# Design review: a minibinder against a recombinase

The starting design was a helical minibinder of 90 residues, set against a surface formed mainly by strands of a recombinase (the target sequence may represent a single domain).

Target sequence: MGRSIPVKIGQKEFASKQKARGYYMDQRPDVKAVGIISEGDYFEELKELFTLYCDSCPGWELNGHLIKHFTVQNEPRFTNGRWVSHPCYKVQLSNGELRPFSVEKAIDAIVKAAAADQQK

Starting design: MSEEEIFEKLFRKIEEKYKPLVRFFGKQGLREYFKGIAEQKDSGKSDEEIIDEFLKAVIKADPEFKKNYKKLYKEFRKALREFIKEYKAN

Helices 3 and 4 of the binder made the contacts. On helix 3, Q28 lay against target W60, Y33 hydrogen-bonded to target E75 and touched P76, and E39 and Q40 met target F78. On helix 4, F54 and A57 rested on target W83, and A61 on target N74.

All structures and binding changes described here are computational predictions, not experimental observations. Each candidate was made from, and compared with, the best design up to that point, called the reference. Mutations always refer to the binder.

## 1. K45T

K45 sat in a binder loop and had no persistent contact with the target. Changing it to threonine left predicted binding about the same. T45 found no partner either, which probably explains the indifference, and the starting design remained the reference.

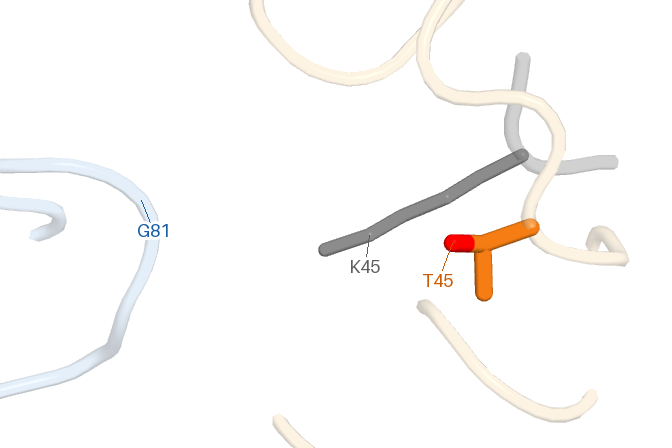
K45T with target G81, showing the old side chain in gray, the new one in orange and the target in blue. Here and below, any dashes link polar atoms that lie close in one sampled model; the text goes by what most predictions agree on, which may be fewer bonds.

## 2. E39V

Valine replaced E39, a helix 3 residue lying against target F78. The candidate ranked level with the reference and was set aside. V39 also touched the ring, suggesting that this contact did not need a charged side chain.

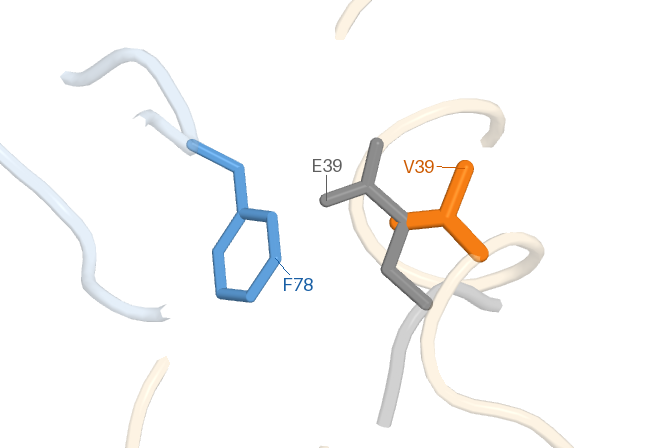
E39V beside target F78.

## 3. A61N

A61, which touched target N74 from helix 4, became asparagine. The modelled interface was about as good as before, so alanine stayed. N61 kept the contact, reached target P76 and hydrogen-bonded to S85, but the cost of taking water away from its amide may have cancelled these gains.

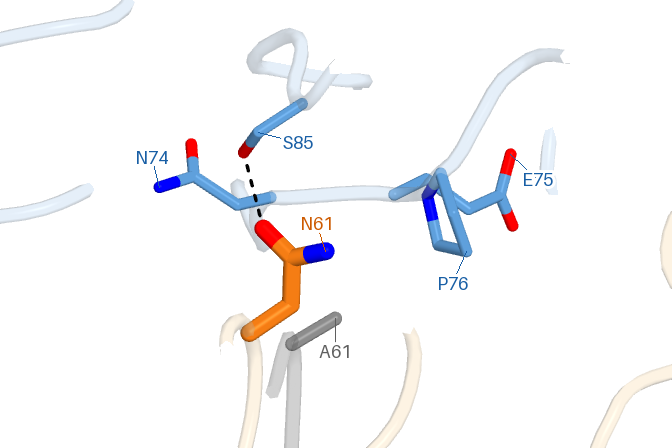
A61N with target N74, E75, P76 and S85.

## 4. Q40N and A57G

This candidate shortened both Q40, on helix 3 against target F78, and A57, on helix 4 against target W83. It was expected to be a weaker binder and was dropped. Its placement was too uncertain to read contacts from. Reduced packing on the rings or a helix loosened by glycine could be responsible, but the two mutations were not tested separately.

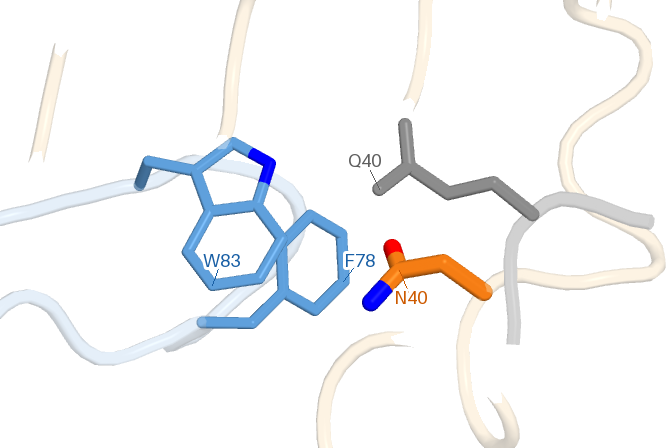
Q40N with target F78 and W83.

## 5. G29R

G29 on helix 3 only grazed target P100. Arginine in its place was predicted to stabilize the complex, and this candidate became the reference. R29 formed a salt bridge with target E75 and lay against P100, while binder Q28 gained a hydrogen bond to the backbone of target G59. These additions apparently outweighed any repulsion from nearby target K90.

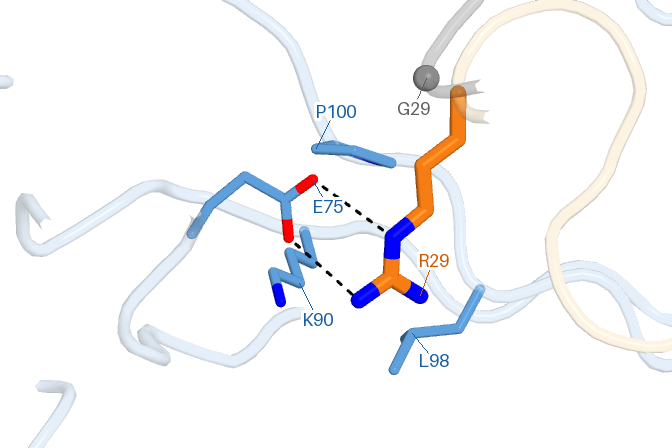
G29R among target E75, K90, L98 and P100.

## 6. I37V

I37 on helix 3, in marginal contact with target W83, was trimmed to valine. Predicted binding hardly moved, and isoleucine was retained. V37 was just as peripheral, so the missing methyl group had probably contributed little.

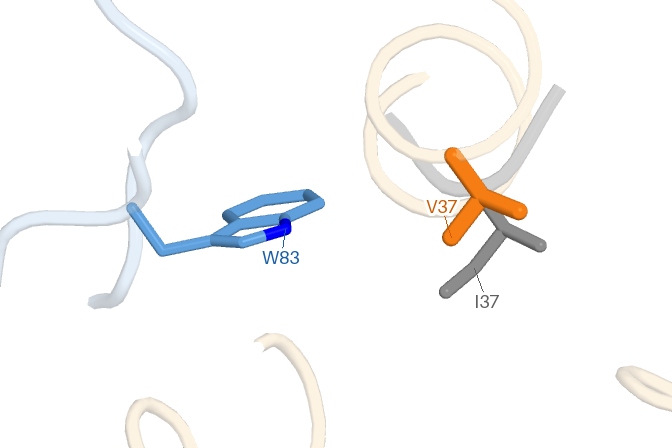
I37V near target W83.

## 7. E32R and G36A

Two helix 3 positions changed together: E32, which had no lasting target contact, became arginine, and G36, which skimmed target F78 and W83, became alanine. The modelled interface improved, and both mutations were carried forward.

R32 formed a salt bridge with target E75, hydrogen-bonded to the P76 backbone and lay along R77 despite their shared charge. A36 settled against both aromatic rings. On helix 2, binder R23 and F24 gained main-chain hydrogen bonds to the backbones of target E97 and L98, respectively. Binder Y33 lost its packing against target E75 and P76, as did binder E39 against target F78.

Reversing the charge near an acidic target residue and adding a helix-favoring methyl group beside the rings could both have helped, but this candidate could not separate their effects.

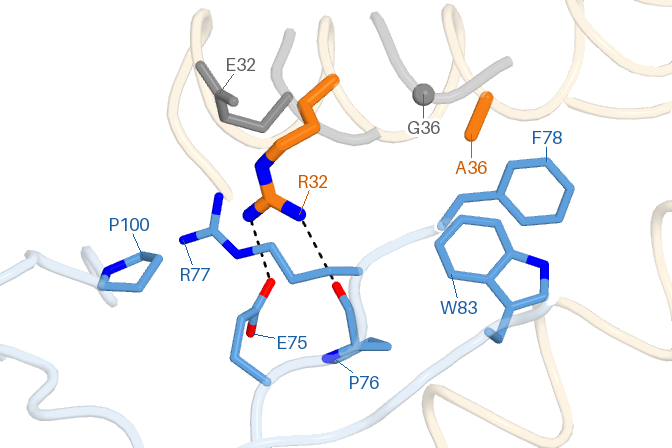
E32R and G36A with target E75, P76, R77, F78, W83 and P100.

## 8. F54Y

Tyrosine added a hydroxyl to F54, the helix 4 ring resting on target W83. The candidate ranked far worse and was discarded. No reliable bound arrangement emerged, so contacts cannot explain the drop. One possibility is that the hydroxyl was forced into a tight, nonpolar space without a hydrogen-bond partner.

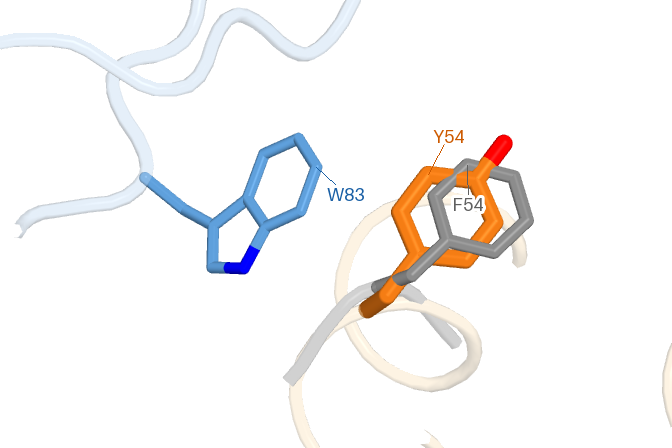
F54Y beside target W83.

## 9. R32K

Lysine replaced R32, keeping the positive charge at the helix 3 position that engaged target E75, P76 and R77. The mutation was predicted to destabilize the complex and was not kept. K32 made none of those contacts and sat near the like-charged target K105, and both backbone bonds from helix 2 disappeared. Charge alone seemed insufficient, perhaps because arginine's broad guanidinium group can serve a carboxylate and a backbone carbonyl at once.

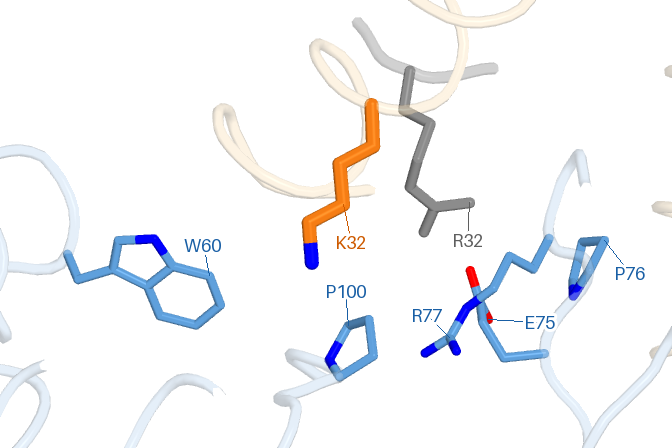
R32K with target W60, E75, P76, R77 and P100.

## 10. R32E

R32, the partner of target E75, P76 and R77, was returned to glutamate with binder A36 left in place. This was expected to give a weaker binder, so the reference stood. E32 merely brushed target K105. Binder Y33 regained its contact with target P76, but the helix 2 backbone bonds were lost, along with a hydrogen bond from binder R29 to the backbone of target L98. The reversion indicated that R32 contributed in its own right.

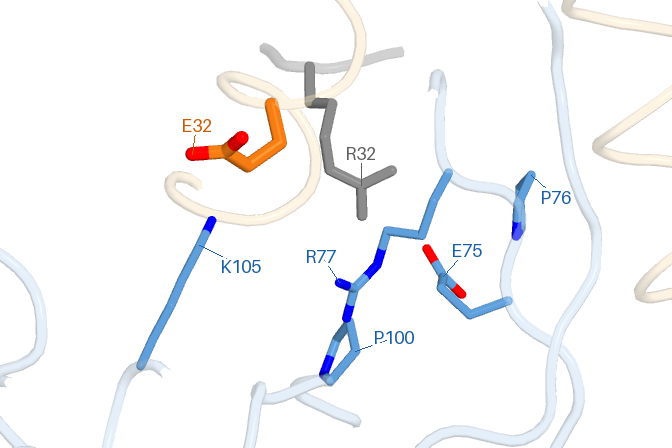
R32E with target E75, P76, R77, P100 and K105.

## 11. R29F

Phenylalanine replaced R29 on helix 3, which paired with target E75, bonded to the L98 backbone and touched P100. The modelled interface deteriorated, and arginine stayed. F29 spread across target E75, C88, P100, F101 and S102, but its ring could supply neither polar interaction. The helix 2 backbone bonds also went, as did the bond from binder R32 to target P76. Broader packing apparently could not make up for the polar network.

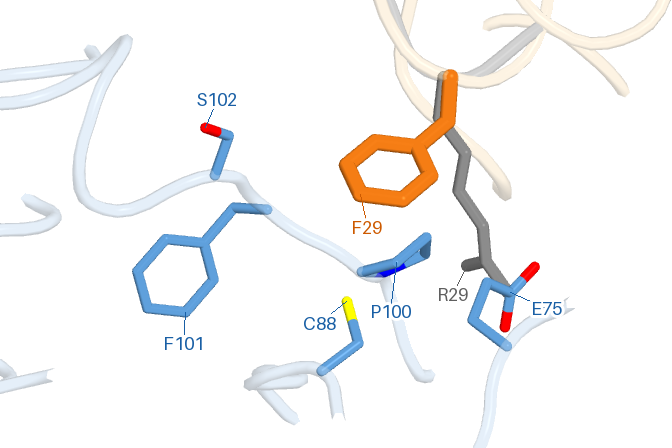
R29F with target E75, C88, P100, F101 and S102, the old binder superimposed on the new pose.

## 12. R32Q

Glutamine put a neutral amide where R32 had engaged target E75, P76 and R77. The candidate ranked worse and was not pursued. Q32 made only glancing contact with target W60. Although binder Y33 again leaned on target E75 and P76, the bonds from helix 2 and R29 to the target backbone were lost. Glutamine probably lacked both the reach and the charge for this site.

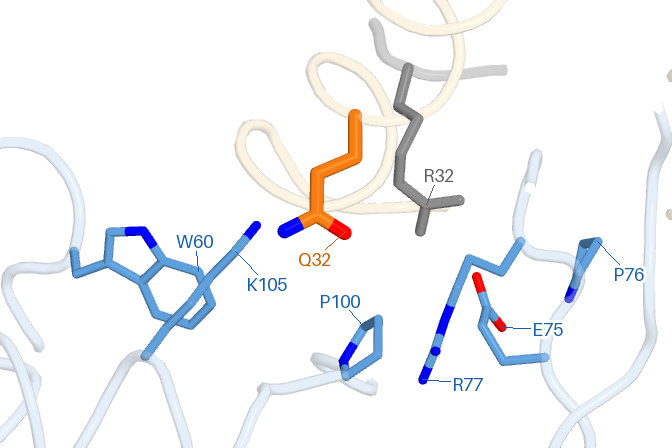
R32Q with target W60, E75, P76, R77, P100 and K105.

## 13. Q28N

Q28 on helix 3, which hydrogen-bonded to target W60 and the G59 backbone, was shortened to asparagine. The result was expected to be a stronger binder and became the reference. N28 only lightly touched those two residues, so the contacts do not account for the gain.

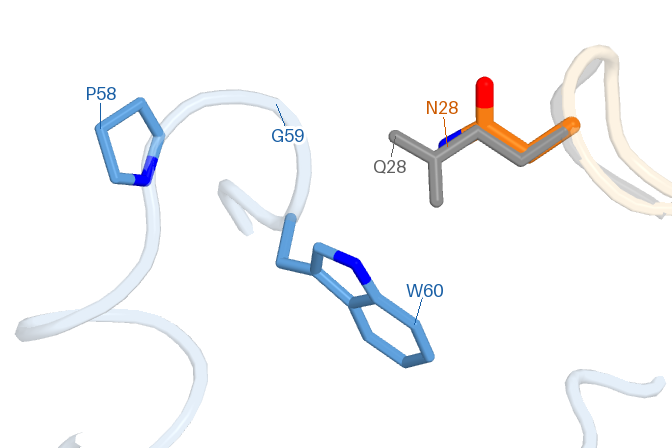
Q28N near target P58, G59 and W60.

## 14. A57V

A57, against target W83 on helix 4, was enlarged to valine. This was predicted to destabilize the complex, and alanine was kept. V57 touched target P76 as well as W83, binder E53 reached that same tryptophan, and binder A61 shifted from target N74 to P76. Both helix 2 backbone bonds vanished, however. The branched side chain may have nudged the binder out of position, and valine also suits a helix less well.

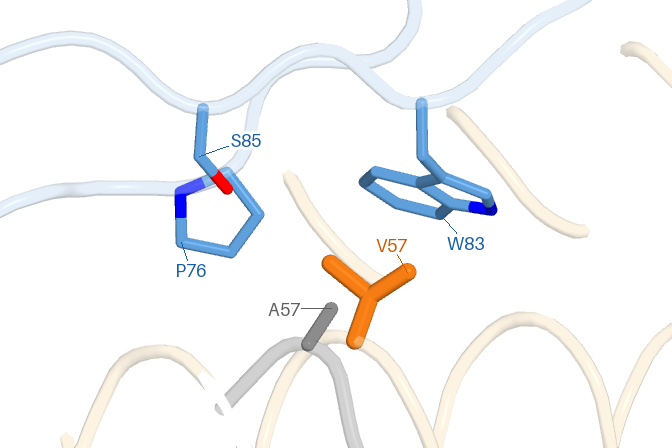
A57V with target P76, W83 and S85.

## 15. R32Q

Glutamine again replaced the arginine contacting target E75, P76 and R77, now in the reference carrying N28. The modelled interface deteriorated sharply, and R32 remained. Q32 had no stable target partner, and binder R23 lost its backbone bond to target E97. Losing arginine's interactions was the likely cause, though the contacts do not show why the penalty was larger this time.

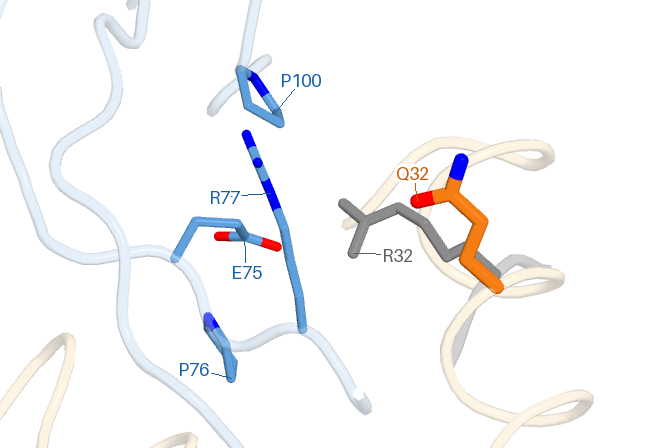
R32Q with target E75, P76, R77 and P100.

## 16. R23A

R23 on helix 2, whose main chain bonded to that of target E97, was cut back to alanine. The candidate ranked about the same and was not adopted. A23 kept only faint contact with target G96 and E97, suggesting that neither the long side chain nor that particular bond was essential.

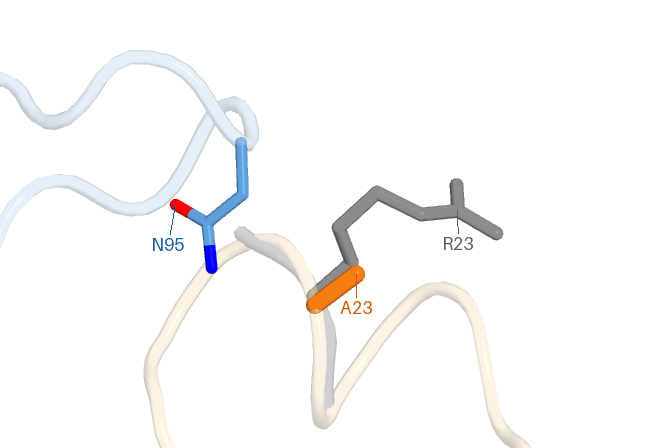
R23A near target N95.

## 17. F24I

Isoleucine replaced F24 on helix 2, which shared a backbone hydrogen bond with target L98. The mutation was predicted to stabilize the complex and entered the reference. I24 preserved that bond, binder R23 switched its hydrogen bond from target E97 to the N95 backbone, and binder Y33 gained packing against target W83. Since I24 added no contact itself, the benefit may have come from a small adjustment in how the binder sat.

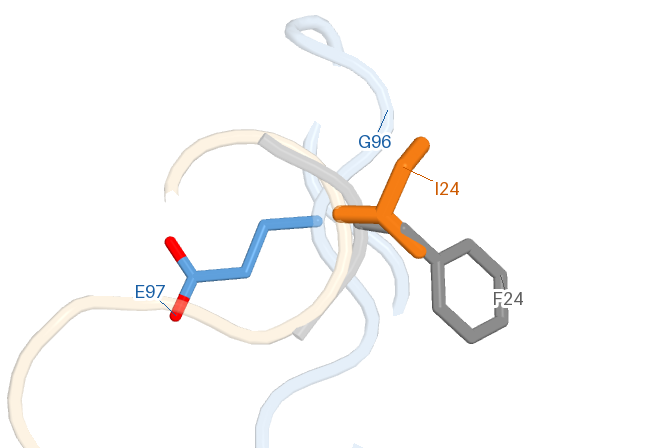
F24I near target G96 and E97.

## 18. R32E

With N28 and I24 in the binder, glutamate was again substituted for R32, which still engaged target E75, P76 and R77. The candidate was expected to be a weaker binder and was rejected. E32 made no sustained contact, and binder Y33 traded target W83 for P76. The backbone bond to target L98 survived, which pointed to the loss of arginine's own interactions, and perhaps repulsion from target E75, as the cause.

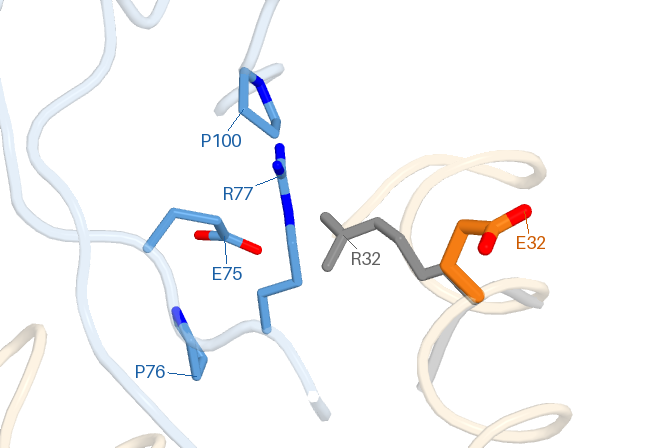
R32E with target E75, P76, R77 and P100.

## The resulting design

Candidate 17 was the best overall, carrying F24I, Q28N, G29R, E32R and G36A. It ranked far better than the starting design, and its interface was predicted with confidence.

Final design: MSEEEIFEKLFRKIEEKYKPLVRIFGKNRLRRYFKAIAEQKDSGKSDEEIIDEFLKAVIKADPEFKKNYKKLYKEFRKALREFIKEYKAN

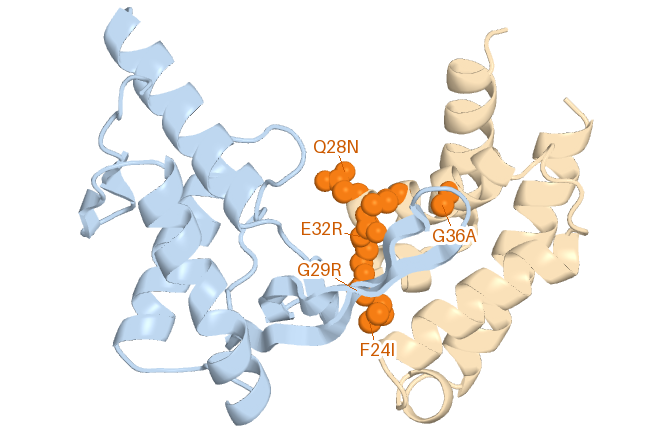
The final complex, with the target pale blue, the binder pale orange and side chains that differ from the start as orange spheres.

## What this target wants from a binder

The predictions favored arginines at binder positions 29 and 32, both pairing with target E75 and bonding to the target backbone, at L98 and P76 respectively. The evidence was fullest at 32, where lysine, glutamine and glutamate all ranked worse. At 29, arginine outranked both glycine and phenylalanine.

Around target F78 and W83, the models favored a close fit, with phenylalanine at binder position 54 and alanine at 57 and 36, although G36A was never tested alone. Binder Y33 and Q40 also lined this patch. Elsewhere, the preferred binder residues were isoleucine at 24, with its backbone bonded to target L98, and asparagine at 28, which bonded to the target G59 backbone in the final model. The mutations tried at binder positions 23, 37, 39, 45 and 61 made little difference.

The predictions argued against replacing either key arginine, adding a hydroxyl at 54, placing valine at 57, or shortening 40 and 57 together. They also disfavored extra packing when it came at the expense of the salt bridges to target E75 or the backbone pairing with target L98.